The surface this nanobody covers is made of helices and their neighbouring loops, on an HNH endonuclease 5 domain-containing protein from Leptospira. All structures and binding effects described here are inferred by computation, and none has been measured.

Target sequence: MKEENDYKPKAHEIYELFNKQDYRCFVTGNKFTKKNVDIGHIIPMSKGGKHEFENLCLFDKAFTGLKRYYTVDEIKEILKEVFTHEQK

Starting nanobody: EVQLQASGGGFVQPGGSLRLSCAASGADFDFLGMGWFRQAPGKEREFVSAILVYSPDEHYYADSVKGRFTISRDNSKNTVYLQMNSLRAEDTATYYCAWLGPRGRGRLYKYWGQGTQVTVSS

Modelled complex:
Amino acid sequence: MKEENDYKPKAHEIYELFNKQDYRCFVTGNKFTKKNVDIGHIIPMSKGGKHEFENLCLFDKAFTGLKRYYTVDEIKEILKEVFTHEQK
Amino acid sequence: EVQLQASGGGFVQPGGSLRLSCAASGADFDFLGMGWFRQAPGKEREFVSAILVYSPDEHYYADSVKGRFTISRDNSKNTVYLQMNSLRAEDTATYYCAWLGPRGRGRLYKYWGQGTQVTVSS
Repeated sequence: MKEENDYKPKAHEIYELFNKQDYRCFVTGNKFTKKNVDIGHIIPMSKGGKHEFENLCLFDKAFTGLKRYYTVDEIKEILKEVFTHEQK
Repeated sequence: EVQLQASGGGFVQPGGSLRLSCAASGADFDFLGMGWFRQAPGKEREFVSAILVYSPDEHYYADSVKGRFTISRDNSKNTVYLQMNSLRAEDTATYYCAWLGPRGRGRLYKYWGQGTQVTVSS
């Protein structure tokens, strides 16, 4: 069974992702203003996402650990909970 | 180290208005969220309002302040404001601003500023 593929986005595909996202982070929607861009999956592979161009996105490296396992909607909820939670 | 300074508190009669400011300095990492909490004597600190990084227009409010308080920000100065209208005695508290940002890889940390006192009394 071939579950792993050798697909690697080419330079023109990376430029296409930037253009599709209007040079904005996929998680935050803010324009990229730093060289802190990472690439990952819109739907994580752990949640059934495929490793293919249509499932790629660019985002701020601050989210690398989270975006590996969570969708944007899940990350939004995590940030809301972290911000509003009061720890003693 | 991020330093947060809240200001704009004061004494006001019920029905009055105040505008709080919170300026962040010393931040070397991305802004993920900023907002306000408050604590009245003898009570736990409670959430008031927040702007999170998802959208410029995605603002959150505690139910007790919806329709009366408005949060806004000045992106160029890393500053948030809380416009507090129709103030009530129950809004009396020390107001703290908070900053959510990354701390190392994969960790999020909430930084706190010094409080500013808001007192609503006739």

Residues are numbered sequentially along each chain, without an antibody scheme. Mutations always belong to the binder, and the residues they contact belong to the target. The starting nanobody, which the modelling cannot place reliably, is the initial working design.

The first candidate carries E58W in CDR2, where the glutamate has no assignable contacts. Modelling suggests that affinity stays about the same. Trading a charge for a large aromatic ring leaves the placement uncertain, and the mutation is dropped.

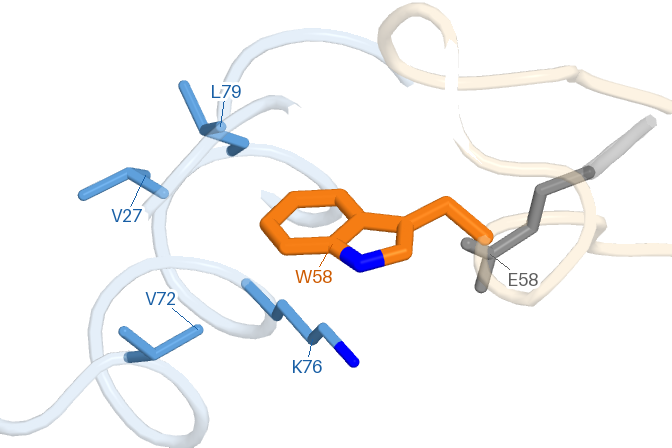
E58W near target V27, V72, K76 and L79, with the old side chain gray, the new one orange and target residues blue. These views use one predicted model apiece and draw its polar contacts as dashes; the text goes by what most predictions agree on, which may be fewer bonds.

Next comes G35P+V53G+A98W+L100I, spread over all three CDRs, again with no known contacts to lose. This candidate is predicted to bind less tightly than the working design. It also lacks a dependable pose, so contacts cannot explain the decline.

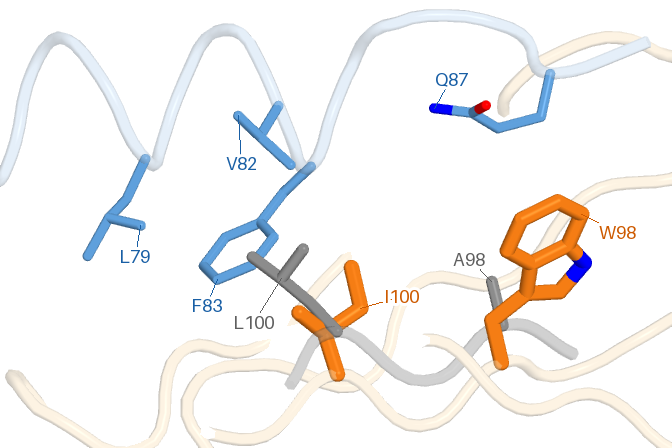
L100I and A98W near target L79, V82, F83 and Q87.

G35D+L108A adds a charge in CDR1 and shortens a CDR3 side chain, both at positions without established partners. The predicted effect is reduced binding. The complex remains ill defined, and neither mutation can be singled out.

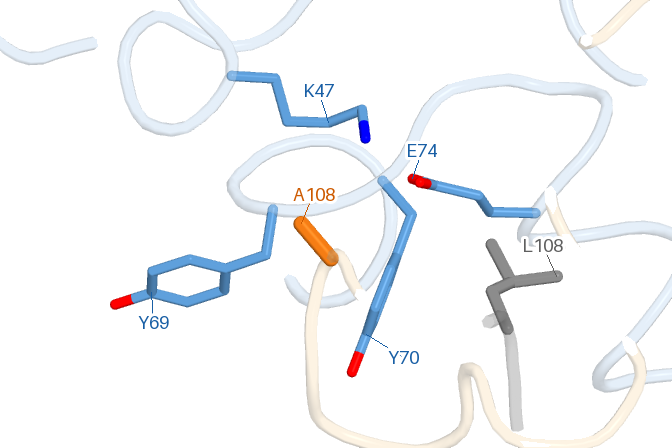
L108A near target K47, Y69, Y70 and E74, with the old binder laid onto the new pose.

Y54F removes the hydroxyl from a CDR2 tyrosine whose contacts are likewise unknown. With this mutation, modelled binding improves greatly. A definite pose appears, with F54 against target V27, T28, K76 and L79. This largely nonpolar patch may accommodate the ring more easily without its hydroxyl. The candidate becomes the working design.

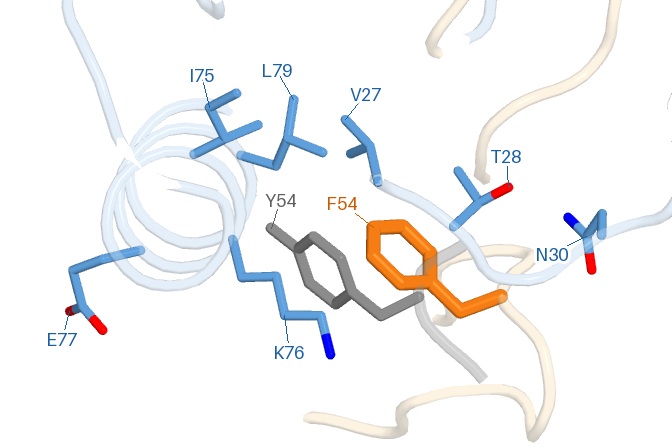
Y54F among target V27, T28, N30, K76 and L79.

V53L+P102S+G106S+R107S alters CDR2 and CDR3. The backbone of V53 hydrogen-bonds to target N30, P102 rests on A62, G106 grazes K61, A62 and G65, and R107 has no lasting partner. Affinity is estimated to be far lower than the working design's. The pose is no longer reliable. Replacing both a proline and a glycine could reshape CDR3, though V53L may matter as much.

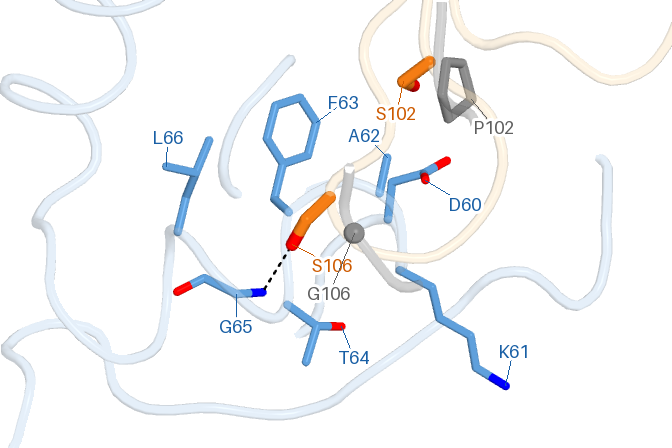
G106S and P102S beside target K61, A62, F63 and G65.

In G33M+A50S+F54T+Y109K, CDR1's G33 starts out just brushing target F83, while CDR2's A50 lies against it. F54 covers V27, T28, K76 and L79, and CDR3's Y109 makes no steady contact. Modelling suggests that the binder gains affinity.

M33 now reaches target K80 and F83, S50 stays against F83, T54 keeps only T28, and K109 remains free. Elsewhere, binder F37 meets T84, R45 forms a salt bridge with E86, L52 shifts from L79 to K76, and S55 stops packing against N30. Methionine plausibly fills space beside F83, although no mutation is isolated. A ring at binder position 54 is evidently dispensable in this combination. All four mutations are carried forward.

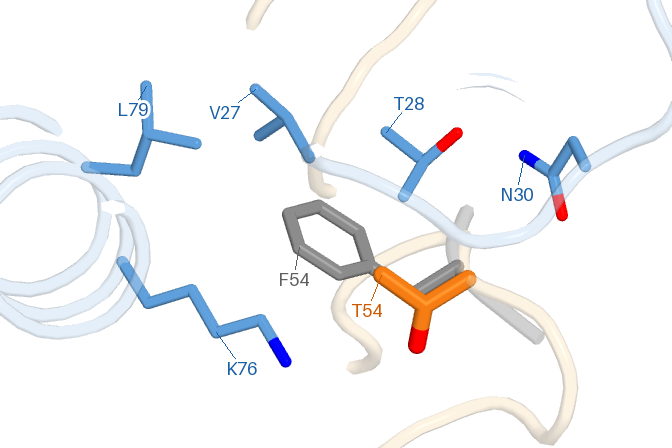
F54T near target V27, T28, K76 and L79.

M33F+K110L changes two neighbours of target F83. M33 lies against K80 and F83, while CDR3's K110 leans on F83 and hydrogen-bonds to the backbone of F83 and H85. The candidate is predicted to bind far less tightly, and its placement becomes uncertain. Leucine cannot make lysine's side-chain hydrogen bonds, and a rigid ring may fit poorly where methionine can bend.

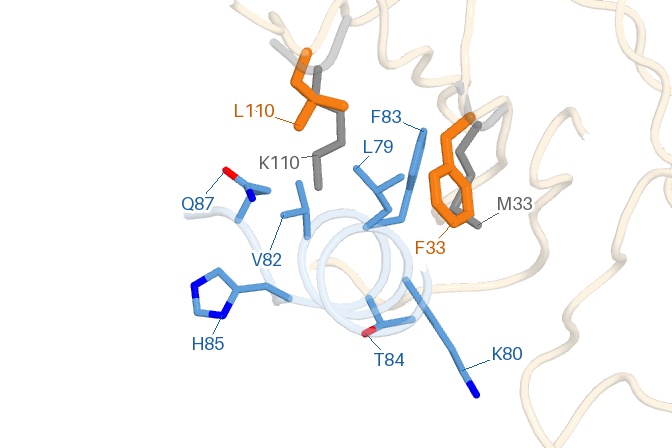
M33F and K110L around target K80, F83 and H85.

V53H replaces the CDR2 valine whose backbone bonds to target N30. The prediction is a sharp reduction in binding. H53 hydrogen-bonds to N30, as does the backbone of binder F31, and L32 and T54 form new contacts with T28. Binder S55, however, loses its hold on T28 and G29. Histidine seems to rearrange the fit against this target loop, at a cost the new bonds do not repay.

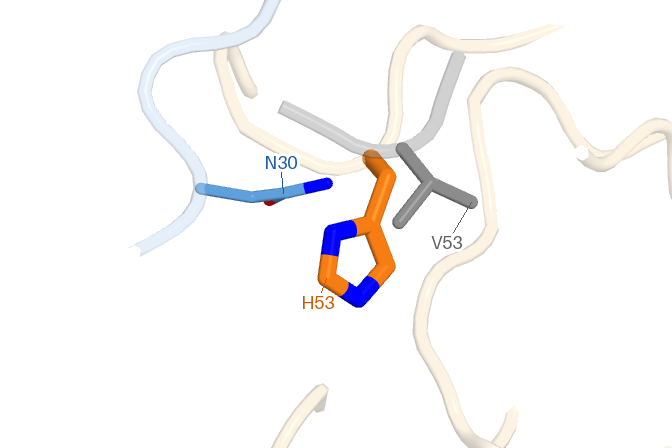
V53H beside target N30.

L32P+E58D+A98R+L100N touches all three CDRs. L32 contacts target F63, E58 lies along K76 and forms a salt bridge with it, A98 meets F83, and L100 meets V82 and F83. Once these mutations are introduced, computed binding is greatly weakened and no trustworthy pose remains. Polar side chains beside F83 probably fit badly, but the proline or the shorter acid could also contribute.

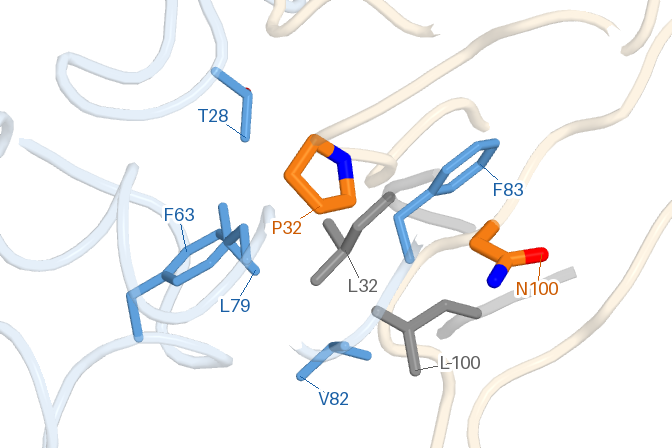
L100N and L32P near target F63, L79, V82 and F83.

S55Y+L108F puts aromatic rings into CDR2 and CDR3. S55 touches target G29 and hydrogen-bonds with T28, G29 and N30, while L108 only skims L79. Affinity is estimated to be higher than the working design's.

Y55 lies against target R24 and G29, keeping the backbone bond to T28 but not the bonds to G29 and N30. F108 settles against L66 and L79. Binder R45 loses its salt bridge with E86, so the broader packing appears to outweigh the lost polar contacts. Both mutations join the working design.

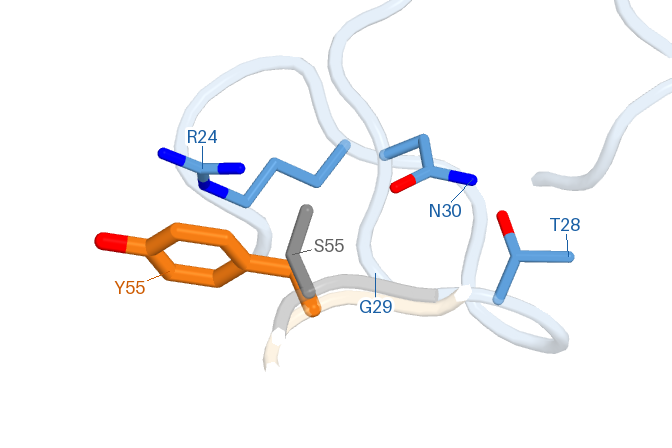
S55Y beside target R24, T28, G29 and N30.

D30E+G35V+P102L+F108V alters CDR1 and CDR3. D30 has no steady partner, G35 lightly touches target F83, P102 meets A62, and F108 spans L66 and L79. Modelling suggests a large loss of affinity, with no well-defined pose. Valine may be too short at position 108 or too bulky at 35, and these effects cannot be separated.

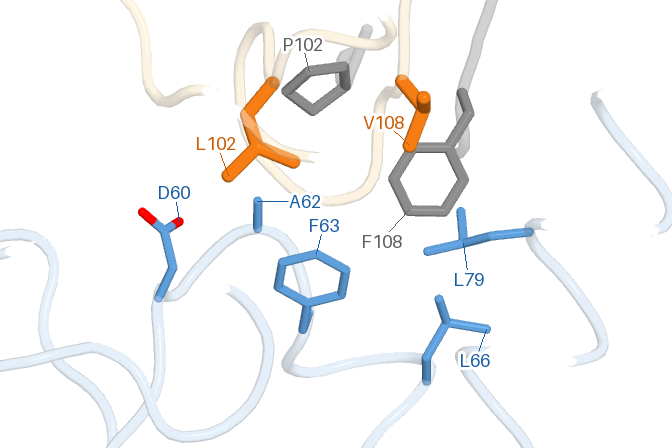
F108V and P102L near target A62, F63, L66 and L79.

T54S+A98L shrinks the threonine that touches target T28 and enlarges the alanine that touches F83. This candidate is predicted to bind much less tightly and cannot be placed with confidence. Leucine may crowd F83, although the loss of threonine's methyl group could matter too.

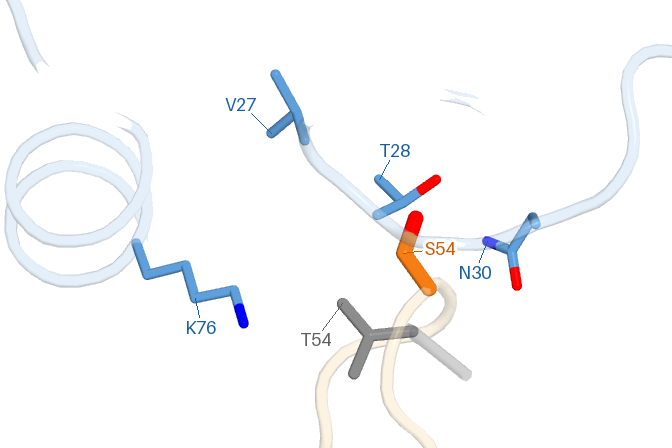
T54S near target V27, T28, N30 and K76, with the variant laid onto the earlier pose.

Y55L replaces the ring that lies against target R24 and G29, at a residue whose backbone bonds to T28. The predicted result is reduced binding. L55 still touches R24 and G29, but the backbone bond disappears. Binder F37 loses T84, E58 stops packing against K76, L100 moves from V82 to L79, and R45 regains its salt bridge with E86. Tyrosine's flat ring may seat CDR2 better than a branched side chain does.

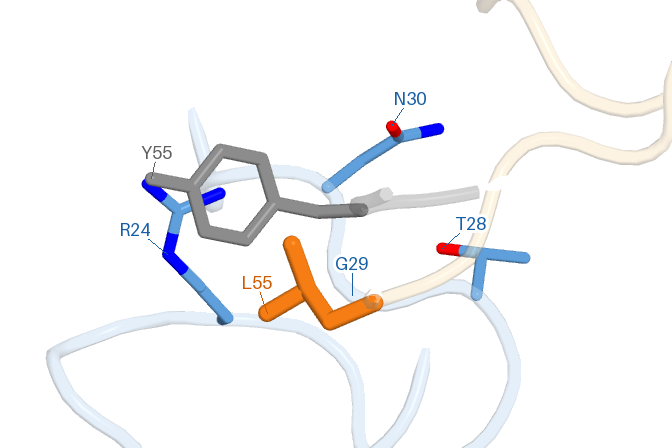
Y55L beside target R24, T28, G29 and N30.

F108Y adds a hydroxyl to the ring resting on target L66 and L79. With this change, modelled binding weakens. Y108 keeps both contacts and hydrogen-bonds to the backbone of A62, while binder Y55 gains a backbone bond to N30. The contacts do not explain the decline, though stripping water from the hydroxyl may cost more than its bond returns.

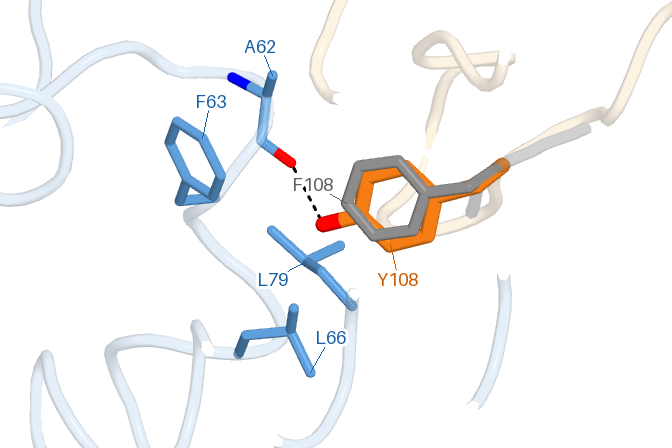
F108Y among target A62, F63, L66 and L79.

In L32Y+A98I+L100D+G106N, the original L32 contacts target F63, A98 contacts F83, L100 contacts V82 and F83, and G106 brushes A62, G65 and L66. Affinity is estimated to be far below the working design's, and the pose becomes unreliable. A charge against V82 and F83 is a plausible cause, as is crowding by the three larger residues.

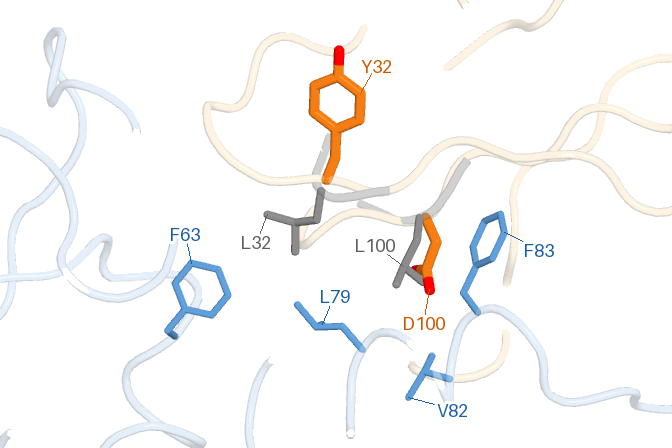
L100D and L32Y near target F63, L79, V82 and F83, with the variant laid onto the earlier pose.

Y55R+F108E substitutes charges for the tyrosine at target R24, T28 and G29 and the phenylalanine at L66 and L79. Modelling suggests that much of the affinity is lost, along with any dependable pose. Arginine could repel R24, and glutamate is a poor partner for two leucines.

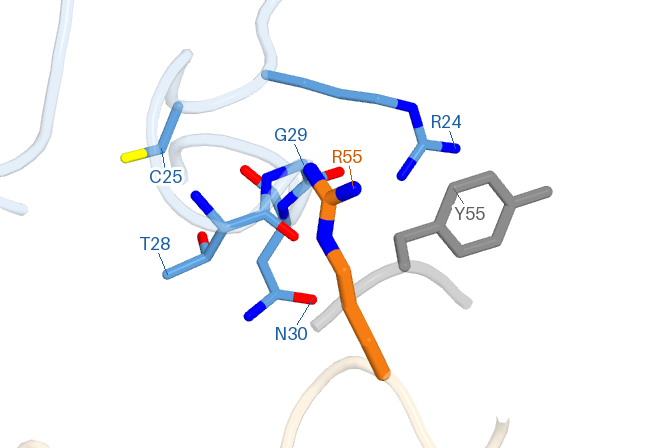
Y55R near target R24, T28, G29 and N30, with the variant laid onto the earlier pose.

The best design overall is the working design established by S55Y+L108F. It differs from the start by G33M+A50S+Y54T+S55Y+L108F+Y109K, has a confidently modelled interface, and is predicted to bind far better.

Final nanobody: EVQLQASGGGFVQPGGSLRLSCAASGADFDFLMMGWFRQAPGKEREFVSSILVTYPDEHYYADSVKGRFTISRDNSKNTVYLQMNSLRAEDTATYYCAWLGPRGRGRFKKYWGQGTQVTVSS

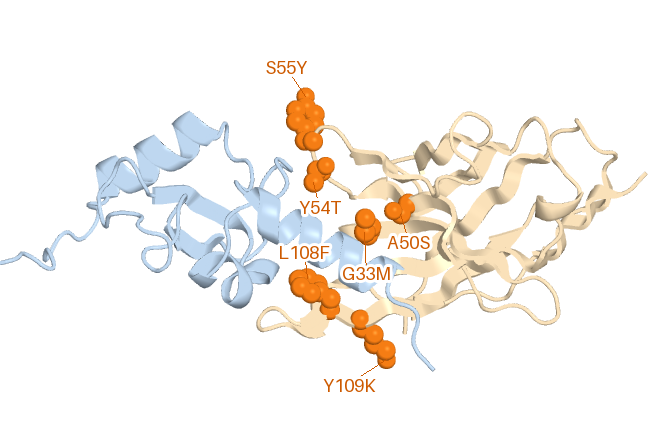
The final complex, with the target pale blue, the binder pale orange and side chains that differ from the start as orange spheres.

The predictions favor a close, mostly nonpolar enclosure of target F83. Binder M33, L100 and framework F37 and F47 supply the bulk, S50 and A98 stay small, and K110 bonds to the nearby target backbone. Along the same helix, binder L52 meets K76 and L79, Y60 meets K80, and E58 pairs its charge with K76.

At target L66 and L79, the predictions favor phenylalanine at binder position 108 over tyrosine, with L32 and P102 covering nearby F63 and A62. At the target loop spanning R24 to N30, they favor tyrosine at binder position 55 over leucine and valine at 53 over histidine, both making backbone hydrogen bonds, with T54 against T28.

They argue against larger residues at binder positions 35 and 98, polar ones at 100, and charges at 55 and 108, although each was tested only alongside other mutations. An extra hydrogen bond or salt bridge is not enough to improve predicted binding here, particularly when it comes at the expense of existing packing.